Mutating a minibinder against S-adenosylmethionine decarboxylase proenzyme

The target is S-adenosylmethionine decarboxylase proenzyme from Candidatus Hadarchaeia.

Target sequence: MFVMGIHVIAEFFGVEAGRISRVDTVQEILERVVLESGLHPVDSAFHQFEPHGVSGFFLLRESHLSVHTWPEHRYVALDIFSCGSEEPAFKALDLLIKGLQPKSVKKHVIWRGPLEKD

Starting binder sequence: GPDNMTEKDFEILAKSVEKLVRAALKLYKNGEITKEELIEIAYLLADAFFGPKEMYEIADRVIKEA

Predicted starting complex, target first:
Amino acid sequence: MFVMGIHVIAEFFGVEAGRISRVDTVQEILERVVLESGLHPVDSAFHQFEPHGVSGFFLLRESHLSVHTWPEHRYVALDIFSCGSEEPAFKALDLLIKGLQPKSVKKHVIWRGPLEKD
Amino acid sequence: GPDNMTEKDFEILAKSVEKLVRAALKLYKNGEITKEELIEIAYLLADAFFGPKEMYEIADRVIKEA
């Protein structure tokens, strides 16, 4: 039996709009989170929406991390998928919470693959 | 935000999807990930950009090169 991965889906509410409006700010936070969580970035892409808002994506060796921001709603949607160890995904979420400082968080954890975990 | 996606925004995001799926294809060809992992990553990338049919078509096109 194998576990193909863990998918952490999170929504951040009450995030300061200025912290999530521009690529430069969001990219700096995400790059730090990826490195400090022990994830291994392969490539990334970031897009600036006008007048504000960001979509960002990291391709990681066995996983991905994506972020979409709605400064007008003070809201961030993010996904972290990791094939293998679950610890970096949870660490990344903790670091994102510290870096973005949401007032509240809603998260869902989905295990992908066979139902039995060892 | 993404609610205000223009045609220009869509074109830039589509190029980003293709770039990242091709980076994943390179990992597969180097033996660093399996074909199953490539397919999963490619469709997760398409989903991450709100899942328009065009993003899945890009993912499918790149996967066929594997």

All structures and effects on binding described here are computed predictions, not measurements.

The first mutant changes the binder's L to W at position 20 and E to V at position 40. L20, in helix 1, rests against target D43, S44 and F57, while E40, in helix 2, lies on target F81 and forms a salt bridge with target R112. This variant is predicted to be far less able to bind, and it has no reliable placement on the target. Tryptophan may be too bulky, though valine also removes a charge pair. The starting design remains the baseline, the best design so far, on which each mutant is built.

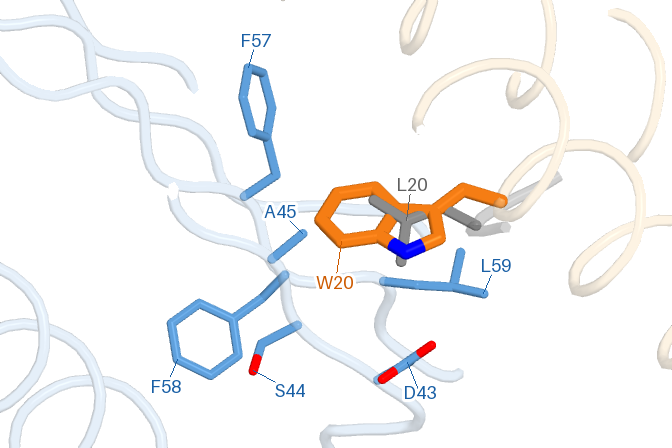
L to W at binder position 20, with the old side chain in gray, the new one in orange, and target residues including D43, S44 and F57 in blue. Dashes in these pictures mark polar contacts in a single prediction; a bond that most other predictions lack is treated as absent in the text.

The second mutant has G to L at position 1, whose backbone hydrogen bonds to that of target H52, and E to Y at position 40, beside target F81 and R112. What the pair does to predicted binding is weaken it greatly. No dependable bound structure emerges, so the loss of glycine's flexibility and the loss of the salt bridge are only candidate causes.

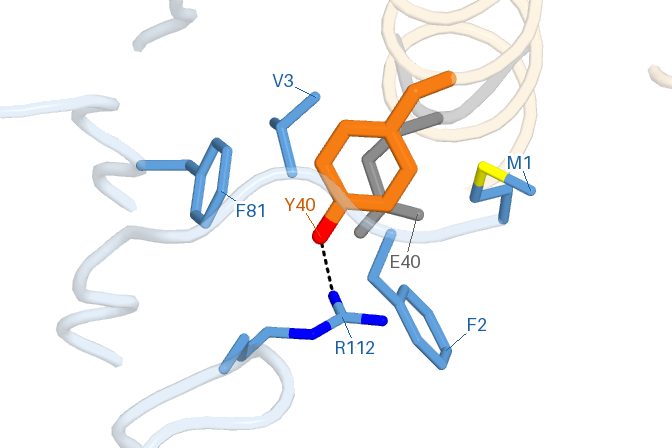
E to Y at binder position 40, near target M1, F81 and R112.

Next come D to E at position 3 and A to E at position 24. Binder D3, in the opening loop, hydrogen bonds to target W70 near the like-charged target E72, and binder A24, in helix 1, sits against target L59. Against the baseline, this mutant is predicted to be a much poorer binder, with no settled position on the target. Pushing a larger, charged side chain against leucine is a plausible cost.

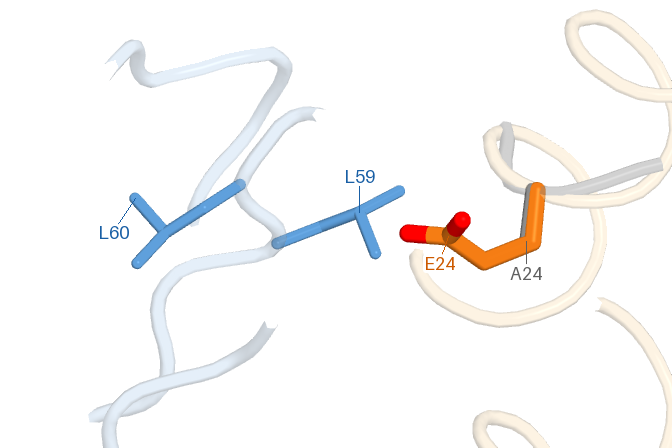
A to E at binder position 24, overlaid on the earlier design's pose beside target L59 and L60.

The fourth mutant alters helix 1 with I to E at position 12 and S to D at position 16. Binder I12 lies against target H47, and binder S16 only grazes target A45. The predicted consequence is stronger binding. E12 keeps the contact with target H47, while D16 now rests on target A45. An acid may suit the polar histidine, and aspartate reaches farther than serine, but the two contributions cannot be separated. Both mutations enter the baseline.

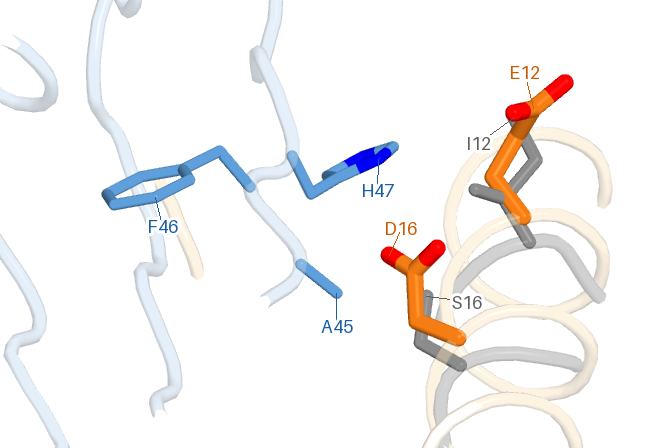
I to E at binder position 12 and S to D at position 16, with target A45, F46 and H47.

D to E at position 3, by target W70 and E72, returns alongside K to R at position 19. Binder K19, in helix 1, makes a salt bridge with target D43 and a hydrogen bond to the backbone of target S44. The change is expected to hurt binding and is dropped. R19 keeps both interactions, while E3 leans on target W70 and hydrogen bonds to target H73 instead, still near E72. Both charges are conserved, so side-chain length or shape may matter at one or both sites.

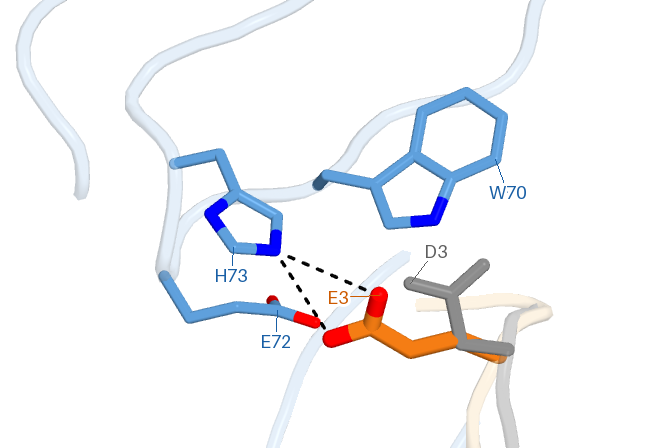
D to E at binder position 3, with target W70, E72 and H73.

The sixth mutant makes E to M at position 36 and E to D at position 40. In the current baseline, neither helix 2 residue touches the target consistently. The variant is predicted to be about as able to bind, so the baseline stays. Binder M36 reaches target M1 and binder D40 brushes target F2, but these contacts at the end of the target chain appear to add little.

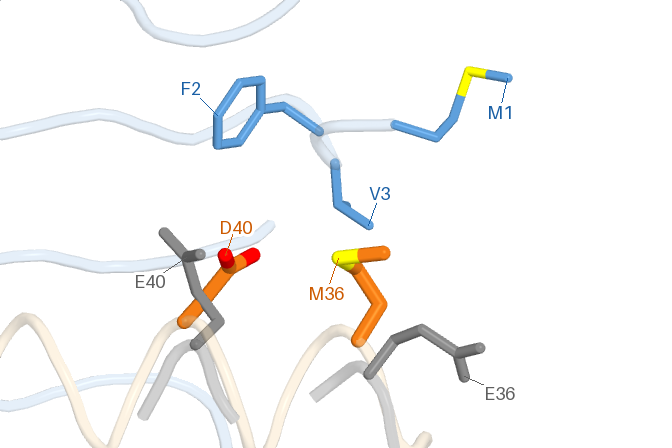
E to M at binder position 36 and E to D at position 40, with target M1, F2 and V3.

Farther along helix 2 come L to I at position 44, which contacts target H64 and F81, and A to L at position 48, which meets target F57 and hydrogen bonds through its backbone to target H68. What these mutations do to modelled binding is weaken it. Binder I44 keeps target H64 but trades F81 for F57, and binder L48 retains the alanine's contacts. Extra bulk around target F57 may fit poorly, or isoleucine's branching near the backbone may suit the helix less well.

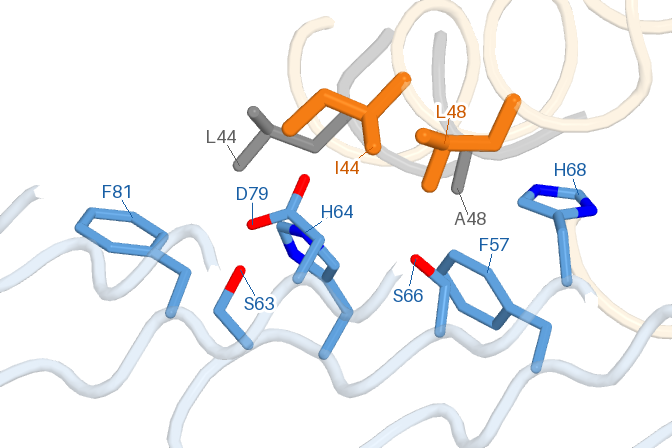
L to I at binder position 44 and A to L at position 48, among target F57, H64, H68 and F81.

The eighth mutant has V to N at position 17, in helix 1, and V to I at position 62, in helix 3. Neither valine has a lasting contact with the target. Against the baseline, this is predicted to be a much better binder, and both mutations are carried forward. The new residues make no steady contact either, so direct interactions do not explain the gain. Elsewhere, binder L13 gains target F57 and binder I41 gains target S63, while binder L20 leaves target A45. One or both mutations may adjust how the helices sit together and meet the target.

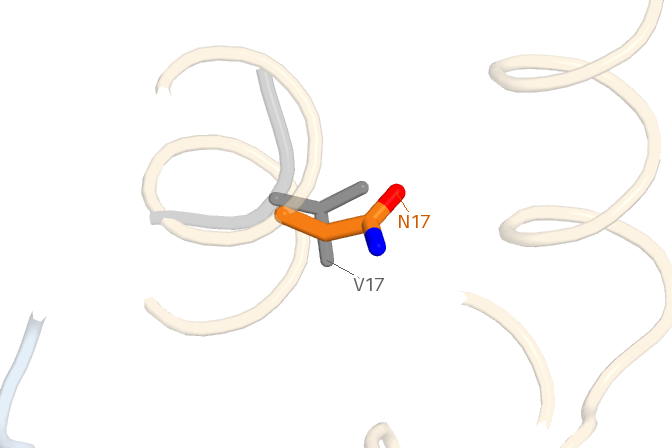
V to N at binder position 17, with no target residue close enough to be drawn.

The next mutations are L to K at position 44, against target H64 and F81, and F to Q at position 49, a binder loop residue resting on target F57. The computed consequence is greatly weakened binding. Both new side chains keep those partners, and binder L20 and F50 pick up target A45 and W70, respectively. However, K44 brings a positive charge near target R112, and Q49 replaces an aromatic ring with a polar amide. Either could be costly, since touching the same residue does not ensure suitable chemistry.

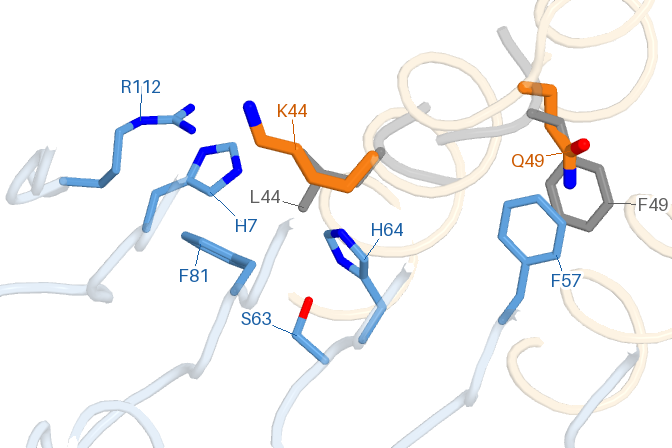
L to K at binder position 44 and F to Q at position 49, near target F57, H64, F81 and R112.

The tenth mutant carries A to P at position 23 and L to I at position 27. In helix 1, A23 skims target D43 and L59, and L27 lies on target V42. This change is predicted to hurt binding badly, leaving no trustworthy bound arrangement. Proline is the likelier cause, because it lacks the backbone amide hydrogen that a helix uses for bonding.

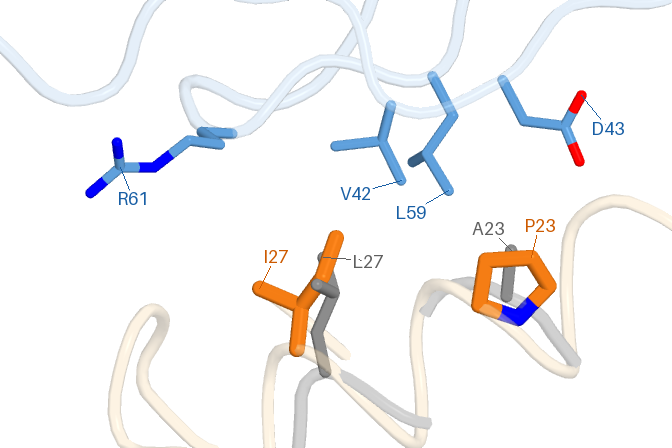
A to P at binder position 23 and L to I at position 27, with target V42, D43, L59 and R61.

Two isomer swaps follow, L to I at position 13 and I to L at position 41. L13, in helix 1, touches target H47, F49 and F57, and I41, in helix 2, touches target L59 and S63. The variant is expected to be far less able to bind. L41 keeps its partners, but I13 no longer reaches target F57, and the salt bridge from binder E32 to target R61 disappears. The fit seems to depend on where a side chain branches, even when its size is unchanged.

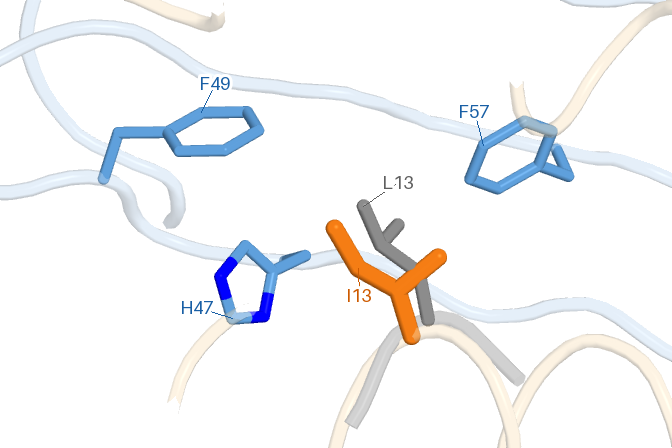
L to I at binder position 13, with target H47, F49 and F57.

The twelfth mutant makes A to G at position 23, lightly touching target D43 and L59, and A to M at position 24, set against target L59. What this does to predicted binding is weaken it. G23 just grazes that leucine and M24 still rests on it, while binder L45 gains target H64. Glycine may loosen the helix, or methionine may be too long for the space.

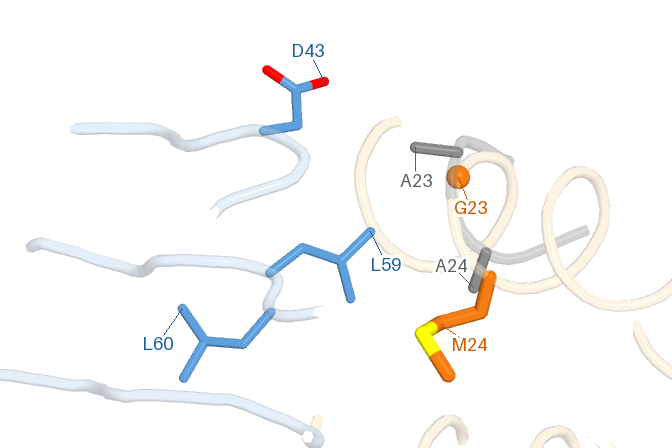
A to G at binder position 23 and A to M at position 24, with target D43, L59 and L60.

Another helix 1 mutant combines L to N at position 20, over target D43, S44 and F57, with A to L at position 24, facing target L59. Relative to the baseline, it is predicted to be a far poorer binder, and its location on the target is uncertain. Asparagine probably gives up nonpolar packing on target F57, while leucine may crowd the alanine's site.

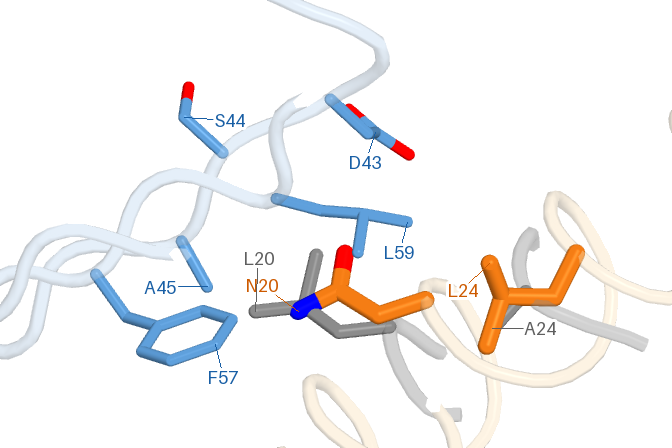
L to N at binder position 20 and A to L at position 24, near target D43, S44, F57 and L59.

The fourteenth mutant has L to Y at position 20, on that same patch, and L to R at position 27, which covers target V42. The predicted consequence is much weaker binding, with no convincing complex to inspect. Tyrosine's rigid ring may not fit where leucine does, and a charged arginine is an unlikely partner for valine.

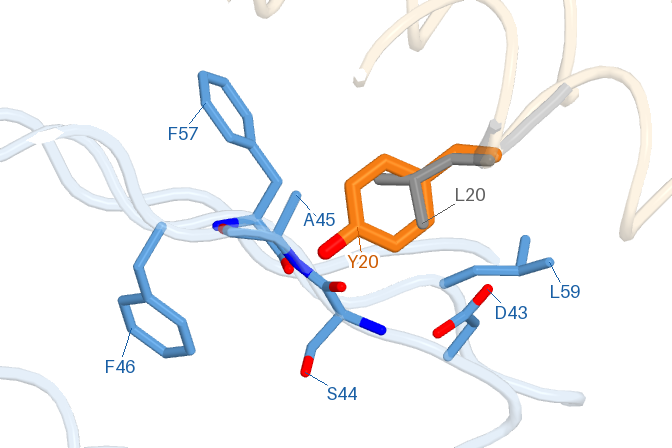
L to Y at binder position 20, overlaid on the earlier design's pose near target D43, S44, A45 and F57.

In the loop after helix 2, the next mutant makes F to Y at position 49 and F to L at position 50. Binder F49 touches target F57, while binder F50 touches target H68 and the target's own F49. The change is computed to hurt binding severely. Y49 stays on target F57, but L50 keeps only target H68. Binder L13 and I41 also lose target F57 and S63, respectively, as binder L20 regains target A45. This suggests that one or both loop rings help seat the helices.

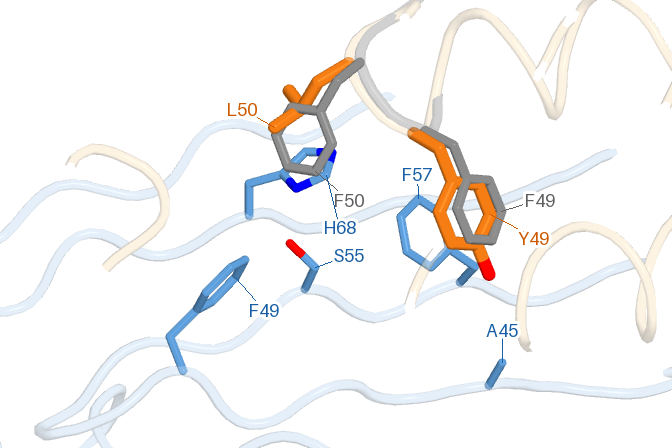
F to Y at binder position 49 and F to L at position 50, near target F49, F57 and H68.

The sixteenth mutant pairs K to E at position 19, the partner of target D43 and S44, with F to M at position 49, on target F57. This variant is predicted to be much less able to bind. Binder M49 keeps its contact, but E19 loses both the salt bridge and the hydrogen bond, and binder L13 slips off target F49. Repulsion between E19 and target D43 is a likely cause, though the missing ring may contribute.

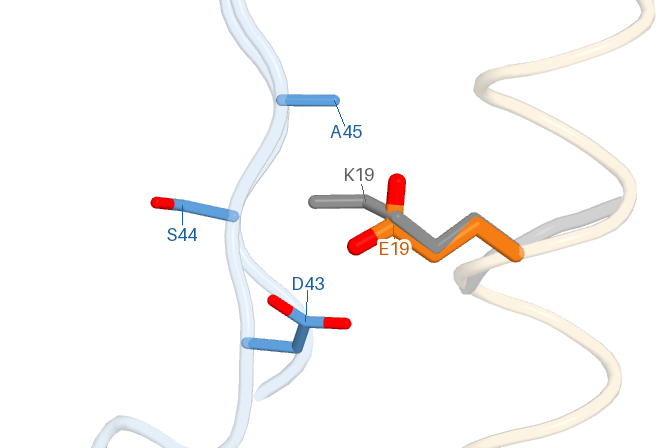
K to E at binder position 19, with target D43, S44 and A45.

Next are G to T at position 1, hydrogen bonded to the backbone of target H52, and A to Y at position 24, against target L59. What they do to modelled binding is weaken it sharply. T1 keeps the backbone bond, touches target H52, W70 and E72, and hydrogen bonds to that glutamate. Y24 stays on target L59 and hydrogen bonds to the backbone of target R61. Yet binder D3 loses a hydrogen bond to target H73, and binder F50 leaves target F49. The larger side chains may win local contacts at the expense of the overall fit.

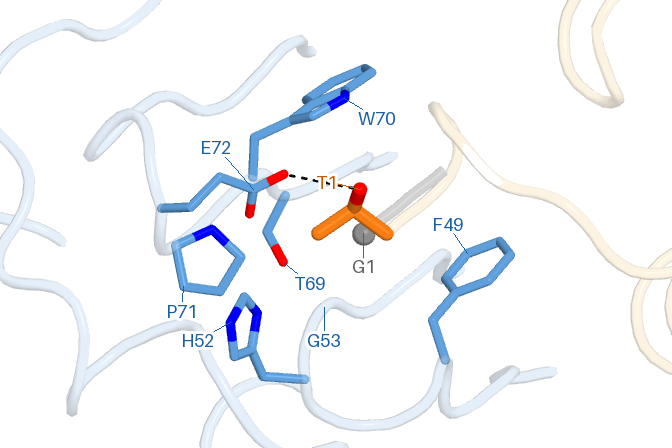
G to T at binder position 1, near target H52, W70 and E72.

The eighteenth mutant has E to F at position 40, which now only brushes target M1 and F81, and L to S at position 44, which lies on target H64 and F81. The expected consequence is roughly preserved binding, and the baseline stays. Binder F40 settles on target F81, while binder S44 has only faint contact with target S63 and H64. The new ring may compensate for the lost leucine, or that leucine may simply be dispensable.

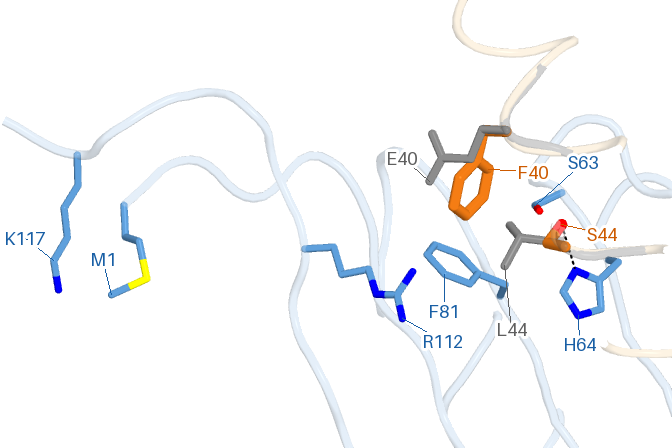
E to F at binder position 40 and L to S at position 44, near target M1, S63, H64 and F81.

The best design overall is the eighth mutant, which is predicted to bind far better than the start and has a confidently modelled interface. It carries I to E at position 12, S to D at position 16, V to N at position 17 and V to I at position 62.

Final binder sequence: GPDNMTEKDFEELAKDNEKLVRAALKLYKNGEITKEELIEIAYLLADAFFGPKEMYEIADRIIKEA

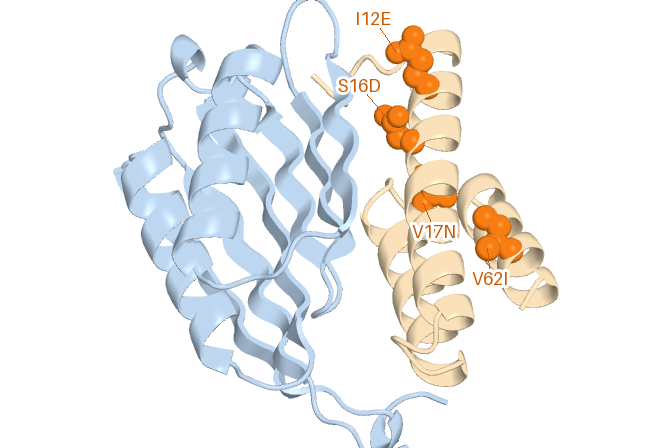
The whole final complex, with the target in pale blue, the binder in pale orange and the side chains that differ from the start as orange spheres.

The predictions favor a binder that covers target F49, F57 and L59 and their neighbors with closely fitting nonpolar side chains. On the binder, that means leucine at positions 13, 20 and 27, isoleucine at 41, alanine at 24 and 48, and phenylalanine at 49 and 50. Around this patch they favor binder K19 against target D43, binder E32 against target R61, and binder D3 by target W70 and H73. They also favor the binder's acidic pair at 12 and 16, facing target H47 and A45, and its N17 and I62 pair, which seems to act indirectly. Binder positions 36, 40 and 44 tolerate some substitutions.

The predictions disfavor mutants with a larger residue at binder position 24, an aromatic or polar residue at 20, proline or glycine at 23, or a like charge beside target D43 or R112. Even conservative swaps in the nonpolar patch can lower predicted binding. Because every mutant carries two mutations, each preference for a single position remains an inference.